A methionine on a helix of very short patch repair endonuclease, a bacterial DNA repair enzyme, marks the site considered here. A nanobody is modelled across that helix, with its CDR3 reaching a neighbouring strand.

Target sequence: MDVVDAATRSRMMSGIRSANTKPEMIVRRYLHARGFRYRLHVRALPGSPDLVLPKYKVAVFVHGCFWHRHEGCRYATTPASNADRWKLKFDSNTARDARNASMLTAAGWRIIVVWECELKRDPEERLGSLVCEIVSRNGGNSLQSSEYQIQTYC

Starting nanobody: EVQLVESGGGLVQPGGSLRLSCAASGFDISEYANSWVRQAPGKGLEWIGTIFADGSTYYNPSLKSLVTISRDNSKNTLYLQMNSLRAEDTATYYCAAHKLKRSGVIIYAEGYWGQGTTVTVSS

Predicted structure:
């Protein structure tokens, strides 16, 4: 009888595993712990950003380096076998990313990209800078005071 | 000298149709991605759709059956056809001609935006 045990089921439902934690979940939990309010996978927005922070008009994409062609990254390799077919697939992905970015930014959204390699190399540094990037736009007098405290950690 | 000017707004009855125009001067809109966005009173900007330089078009899924974007390059003009209008479509409608700009990991739009034309859907 193949029954999923309670610990396994809890890990699947929570999405938190040290070895299998999705980079997207790392970002979500970090921001949640710091009081950010966000929405997930808003279908009305181009590209269904991984996180949307309406207060800041920010859309966050957590990109895998291989599929989204992180320039200069050791993980953005091209398999030697069937290289022509891989190039077509990569070109399709990057064209889609550019289209989604164009449509989002036309509506006034700021896009912040978090590469998976950044989270592998130094998650604390990248997530700290992400917070700064989210709050970097200052509009009102009282907002500048609050954001000044956050910018201090940058 | 560079301008985008929206026109064709006004009062329309529920269920009605309206065609908005966006005339560009001082530059060639066909070299840009062109978008329609709208802002209902007291709300944020909502993306309606985009036509790219190659003519491909993409729409907000919630509006896809109600709107059509077209461009006439000989007139340097972008159009938005809206059908089956409802009170919730009351908004100021803006056109944009834009390209992507990157500042580090932040991506945003650079380009030109119009001043908007107001559409009111009311009985």
């Amino acid at each position: 009888m193949d029954v999923v045990d309670a610990a396994t089921r809890s890990r699947m439902m929570s999405g938190i595993r040290s070895a299998n934690t999705k980079p997207e979940m790392i970002v979500r939990r970090y921001l949640h712990a710091r009081g950010f309010r966000y929405r997930l996978h808003v279908r009305a927005l181009p590209g269904s950003p991984d996180l949307v922070l309406p207060k800041y008009k920010v859309a966050v994409f957590v990109h895998g380096c291989f599929w989204h062609r992180h320039e200069g990254c050791r993980y953005a390799t091209t398999p030697a076998s069937n290289a022509d077919r891989w190039k077509l697939k990569f070109d399709s992905n990057t064209a889609r990313d550019a289209r989604n970015a164009s449509m989002l930014t036309a509506a006034g959204w700021r896009i912040i990209v978090v590469w998976e390699c950044e989270l592998k190399r130094d998650p604390e540094e990248r997530l700290g800078s992400l917070v700064c990037e989210i709050v970097s736009r200052n509009g009102g007098n009282s907002l500048q005071s609050s954001e000044y405290q956050i910018q201090t950690y940058c | 000298e560079v301008q985008l000017v929206e026109s064709g707004g006004g009062l329309v009855q529920p269920g009605g149709s309206l065609r908005l125009s966006c005339a560009a001067s001082g530059f060639d809109i066909s070299e840009y991605a062109n978008s329609w966005v709208r802002q209902a009173p007291g709300k944020g900007l909502e993306w309606i759709g985009t036509i790219f330089a190659d003519g491909s078009t993409y729409y907000n899924p919630s509006l896809k059956s109600l709107v059509t974007i077209s461009r006439d390059n000989s007139k340097n003009t972008l159009y938005l056809q809206m059908n089956s209008l409802r009170a919730e479509d009351t908004a100021t409608y803006y056109c944009a001609a834009h390209k992507l700009k990157r500042s580090g990991v932040i991506i945003y739009a650079e380009g030109y935006w119009g001043q908007g034309t107001t559409v009111t859907v009311s009985s």

Residues are numbered sequentially along each chain, not by an antibody scheme. The methionine is target Met103, and binder Trp47, Thr50, Phe52 and Tyr58 surround it. All structures and effects on binding are computed predictions, not measurements. Each variant is compared with the parent sequence, meaning the best design up to that point.

## Variant 1: S35Y+Y108F

S35Y+Y108F versus the parent sequence: a large predicted advantage to the parent. Binder Ser35 in CDR1 only grazes target Ala106, as Tyr108 in CDR3 does target Thr105. The variant cannot be placed reliably. A tyrosine at 35 may crowd the helix, but its effect cannot be separated from the lost hydroxyl at 108.

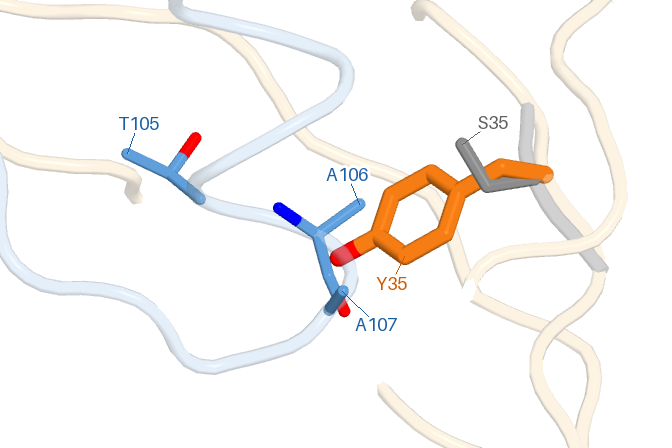
S35Y overlaid on the parent pose near target Thr105, Ala106 and Ala107, with the old side chain gray, the new one orange and target residues blue. The close-ups each come from a single predicted structure, whose polar contacts are dashed; the text follows the consensus of the predictions, so the two can differ.

## Variant 2: Y58D

If we introduce Y58D, we see much looser predicted binding. Binder Tyr58 in CDR2 hydrogen-bonds to target Arg99 and lies against both Arg99 and Met103. With aspartate, no dependable complex emerges. An acid might seem a natural partner for arginine, but it probably lacks the reach, and it has no ring to cover the methionine.

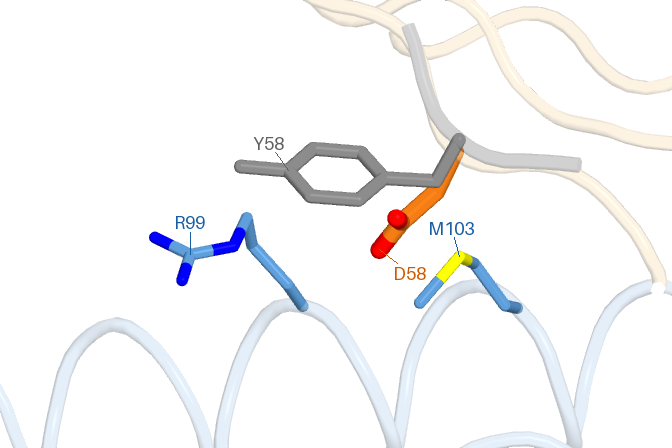
Y58D overlaid on the parent pose, with target Arg99 and Met103.

## Variant 3: V105I+A109M

In the V105I+A109M variant, predicted recognition of the target is far poorer. In the parent's CDR3, Val105 makes a backbone hydrogen bond with target Val113 and touches target Glu133, while binder Ala109 rests on target Thr105. Both changes add bulk at existing contacts. Crowding is plausible, though the variant's placement is too uncertain to show it.

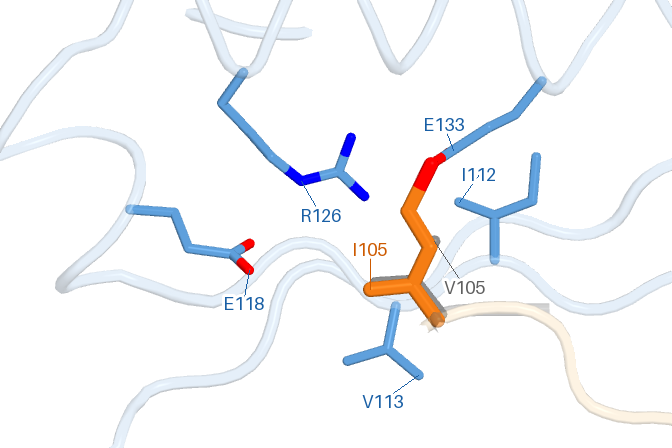
V105I beside target Val113, Arg126 and Glu133.

## Variant 4: L100V+V105I+I107P

The changes are L100V+V105I+I107P, and the modelled hold on the target is far looser. Binder Leu100 in CDR3 covers target Ala98, Ala101 and Ser102, and binder Ile107 pairs backbone to backbone with target Ile111 while packing against it. Proline has no amide hydrogen and suits strand pairing poorly, and valine shortens the reach to the helix. Either could matter, but there is no settled pose and no change is isolated.

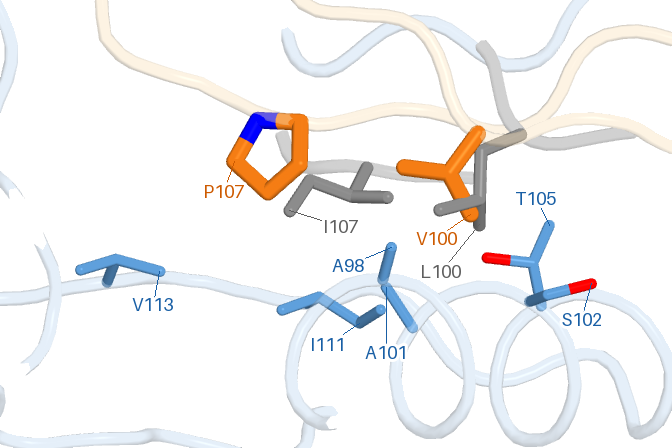
L100V and I107P with target Ala98, Ala101, Ser102 and Ile111.

## Variant 5: L100G+V105Q+Y108W

In the L100G+V105Q+Y108W variant, the bond with the target is predicted to be much weaker than in the parent sequence. Glycine removes the side chain that binder Leu100 lays on the helix, glutamine puts a longer polar group near target Glu133, and tryptophan enlarges a residue that just brushes target Thr105. The binding mode is unresolved, and any of the three may contribute.

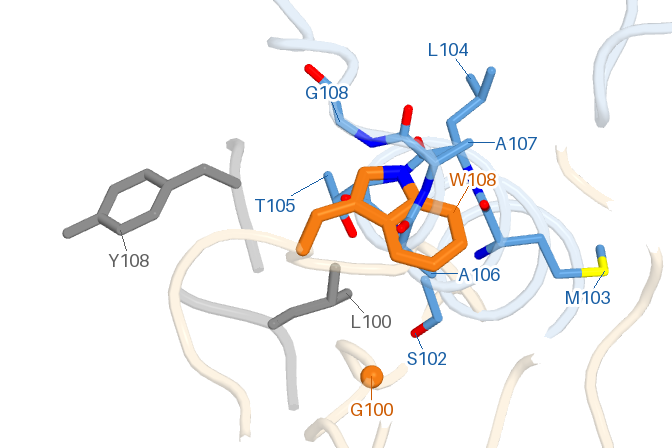
Y108W and L100G overlaid on the parent pose, along target Ser102 to Gly108.

## Variant 6: L100I+A109G

Following L100I+A109G, predicted binding is enhanced. Binder Ile100 keeps leucine's contacts with target Ala98, Ala101 and Ser102, while Gly109 gives up most of the contact with target Thr105. Elsewhere, binder His98 gains a hydrogen bond to target Ser102, and binder Val105 now presses against target Val113. This suggests that CDR3 settles differently when both changes are present. The pair is carried forward.

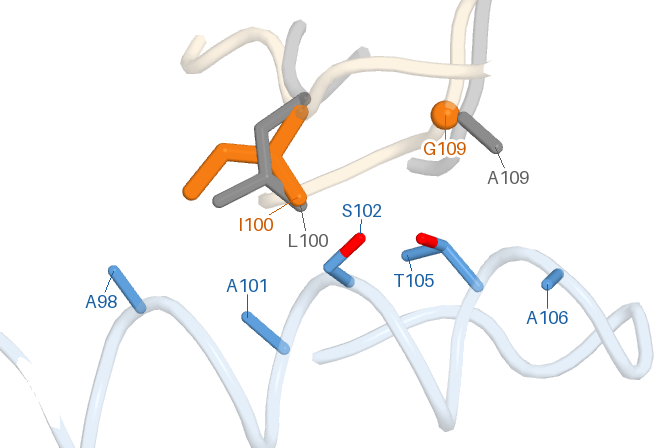
L100I and A109G facing target Ala98, Ala101, Ser102 and Thr105.

## Variant 7: G109H

G109H versus the new parent sequence: the prediction strongly favors the parent. Binder Gly109 sits just within reach of target Thr105, and with histidine the nanobody finds no convincing position. There is probably too little room for a ring, which would also fit the earlier result with methionine here.

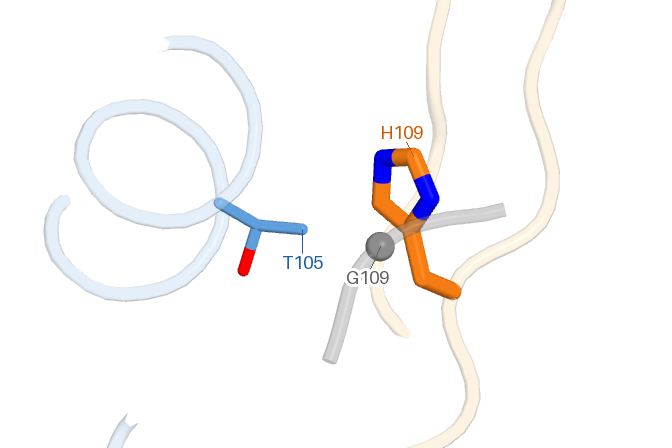
G109H next to target Thr105.

## Variant 8: F52I

If we introduce F52I, the expected result is far looser binding. Binder Phe52 in CDR2 spans target Arg99, Ser102 and Met103. The variant yields no trustworthy contacts to compare. Isoleucine is still hydrophobic, so the loss suggests that this surface needs the breadth of a flat ring.

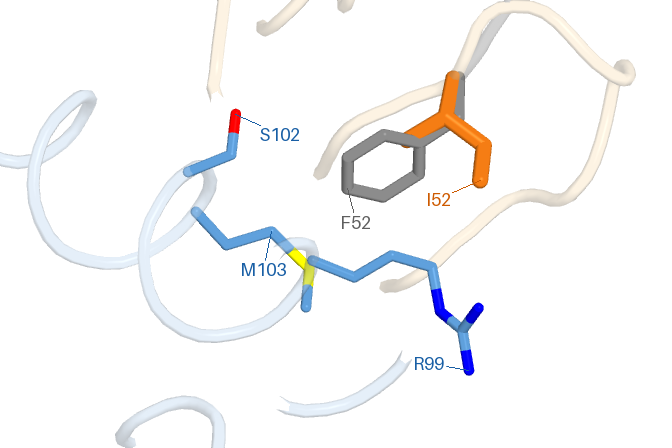
F52I overlaid on the parent pose, with target Arg99, Ser102 and Met103.

## Variant 9: E31N+I100L

In the E31N+I100L variant, computed recognition is much poorer. Binder Glu31 in CDR1 has no consistent target contact, and Leu100 covered the same helix residues in the starting design as Ile100 does in the parent. Even so, the pose becomes uncertain. The contacts do not explain this result.

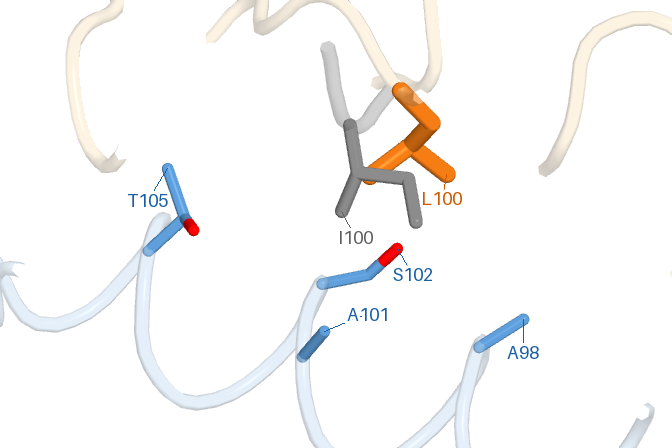
I100L with target Ala98, Ala101, Ser102 and Thr105.

## Variant 10: V105S

The change is V105S, and the predicted hold on the target is tighter. Binder Ser105 keeps the backbone hydrogen bond to target Val113 and trades valine's packing there for hydrogen bonds to target Arg126 and Glu133. A small hydroxyl appears to suit these charged neighbours better than a branched hydrocarbon does. Ser105 joins the parent sequence.

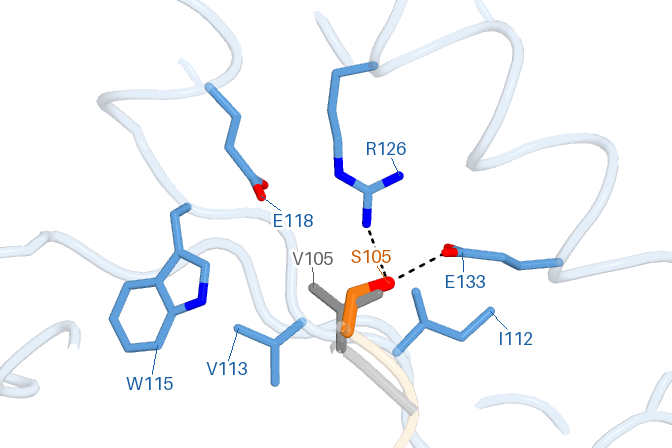
V105S among target Val113, Arg126 and Glu133.

## Variant 11: I100L+R102Y+G109A

In the I100L+R102Y+G109A variant, the modelled bond with the target is stronger than in the parent sequence. Binder Leu100 covers the same helix patch, and Ala109 regains its packing against target Thr105, although binder His98 loses its hydrogen bond to target Ser102. Binder position 102 in CDR3 makes no lasting contact as either arginine or tyrosine. The contacts give no clear account of the gain, and no change can take sole credit. All three are carried forward.

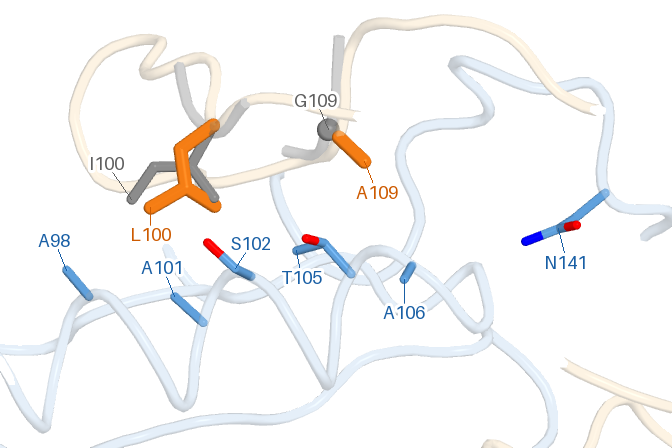
I100L and G109A with target Ala98, Ala101, Ser102 and Thr105.

## Variant 12: S105D+I107D+Y108F

Following S105D+I107D+Y108F, predicted binding is sharply reduced. No reliable arrangement remains. Aspartate at binder 105 could pair with target Arg126 but may be repelled by Glu133, and aspartate at binder 107 puts a charge where isoleucine met target Ile111. Y108F again appears only alongside other changes, so its own effect is unknown.

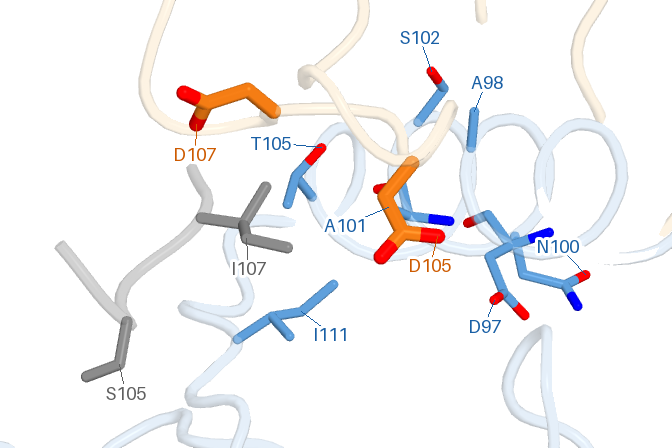
S105D and I107D overlaid on the parent pose, with target Ala98, Ala101, Thr105 and Ile111.

## Variant 13: F52L+A109G

F52L+A109G versus the parent sequence: a wide predicted margin for the parent. Binder Leu52 still reaches target Arg99 but loses Ser102 and Met103. Binder Gly109 scarcely meets target Thr105, which binder Leu100 now contacts. Glycine was accepted at 109 earlier, so the missing ring is the likelier cause, though that glycine was paired with Ile100.

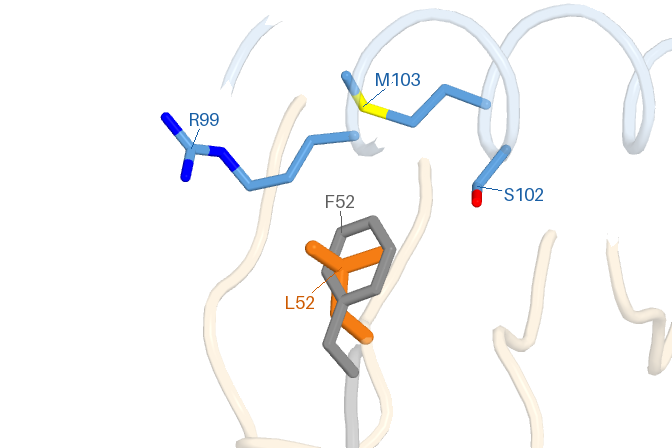
F52L opposite target Arg99, Ser102 and Met103.

## Variant 14: F52E

If we introduce F52E, computed binding becomes much looser. Binder Glu52 only skims target Arg99 and no longer covers Ser102 or Met103. Binder Tyr58 also loses its hydrogen bond to that arginine, and a new contact between binder Ile107 and target Ala101 does not compensate. As at position 58, a complementary charge seems a poor substitute for aromatic packing.

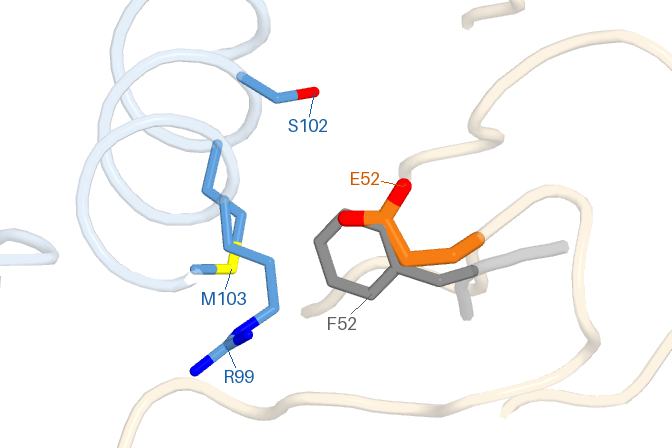
F52E opposite target Arg99, Ser102 and Met103.

## Variant 15: H98S+S105V

In the H98S+S105V variant, recognition is predicted to be far poorer. Binder His98 in CDR3 lies against target Ser102 and Ala106, a space serine probably cannot fill. Valine at binder 105 lacks the hydroxyl to bond with target Arg126 and Glu133. The variant has no well-defined pose, whereas earlier designs with Val105 did, so H98S may well add to the loss.

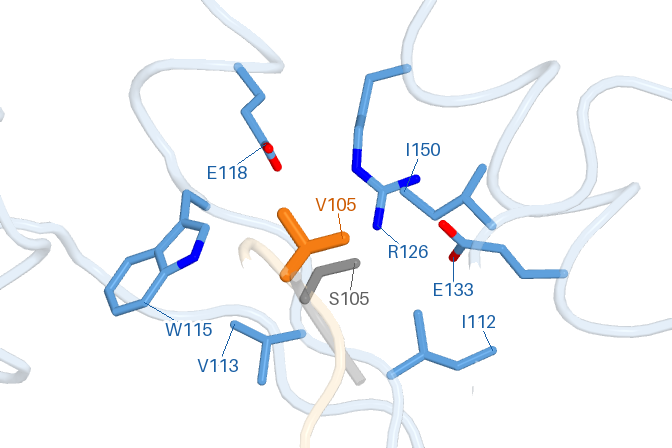
S105V near target Val113, Arg126 and Glu133.

## The resulting design and the target's preferences

Variant 11 is the best overall and is predicted to bind far better than the start. Because binder positions 100 and 109 return to their original residues, its net changes are R102Y+V105S.

Final nanobody: EVQLVESGGGLVQPGGSLRLSCAASGFDISEYANSWVRQAPGKGLEWIGTIFADGSTYYNPSLKSLVTISRDNSKNTLYLQMNSLRAEDTATYYCAAHKLKYSGSIIYAEGYWGQGTTVTVSS

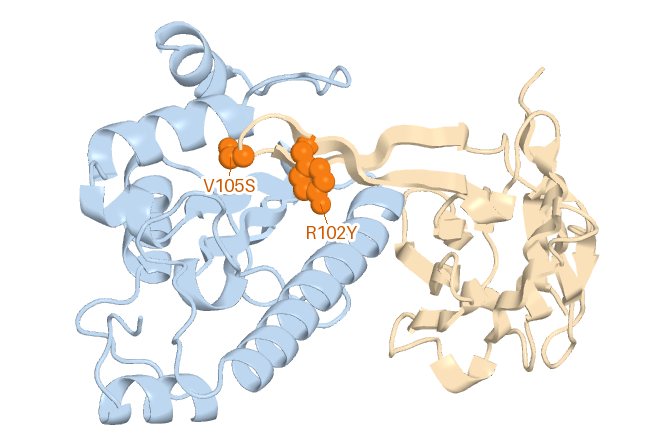
The whole final complex, with the target pale blue, the binder pale orange and the side chains that differ from the start as orange spheres.

The predictions favor aromatic rings over the target helix at Arg99 and Met103, supplied by binder Phe52 and Tyr58. Binder Trp47 and Thr50 also touch the methionine but are untested. Along the same helix, the favored designs keep binder His98 and combine an aliphatic residue at 100 with a tiny one at 109, either leucine with alanine or isoleucine with glycine.

At the target strand, they pair the backbone of binder 105 and 107 with target Val113 and Ile111. They retain the hydrophobic Ile107 and prefer a small polar serine at 105, facing target Arg126 and Glu133, which is the only gain traced to a single change.

The predictions argue against replacing either CDR2 ring with an acid, swapping Phe52 for an aliphatic residue, or adding bulk at binder 109. Proline or aspartate at binder 107 and a large residue at 35 also look risky, though that evidence comes only from combined changes.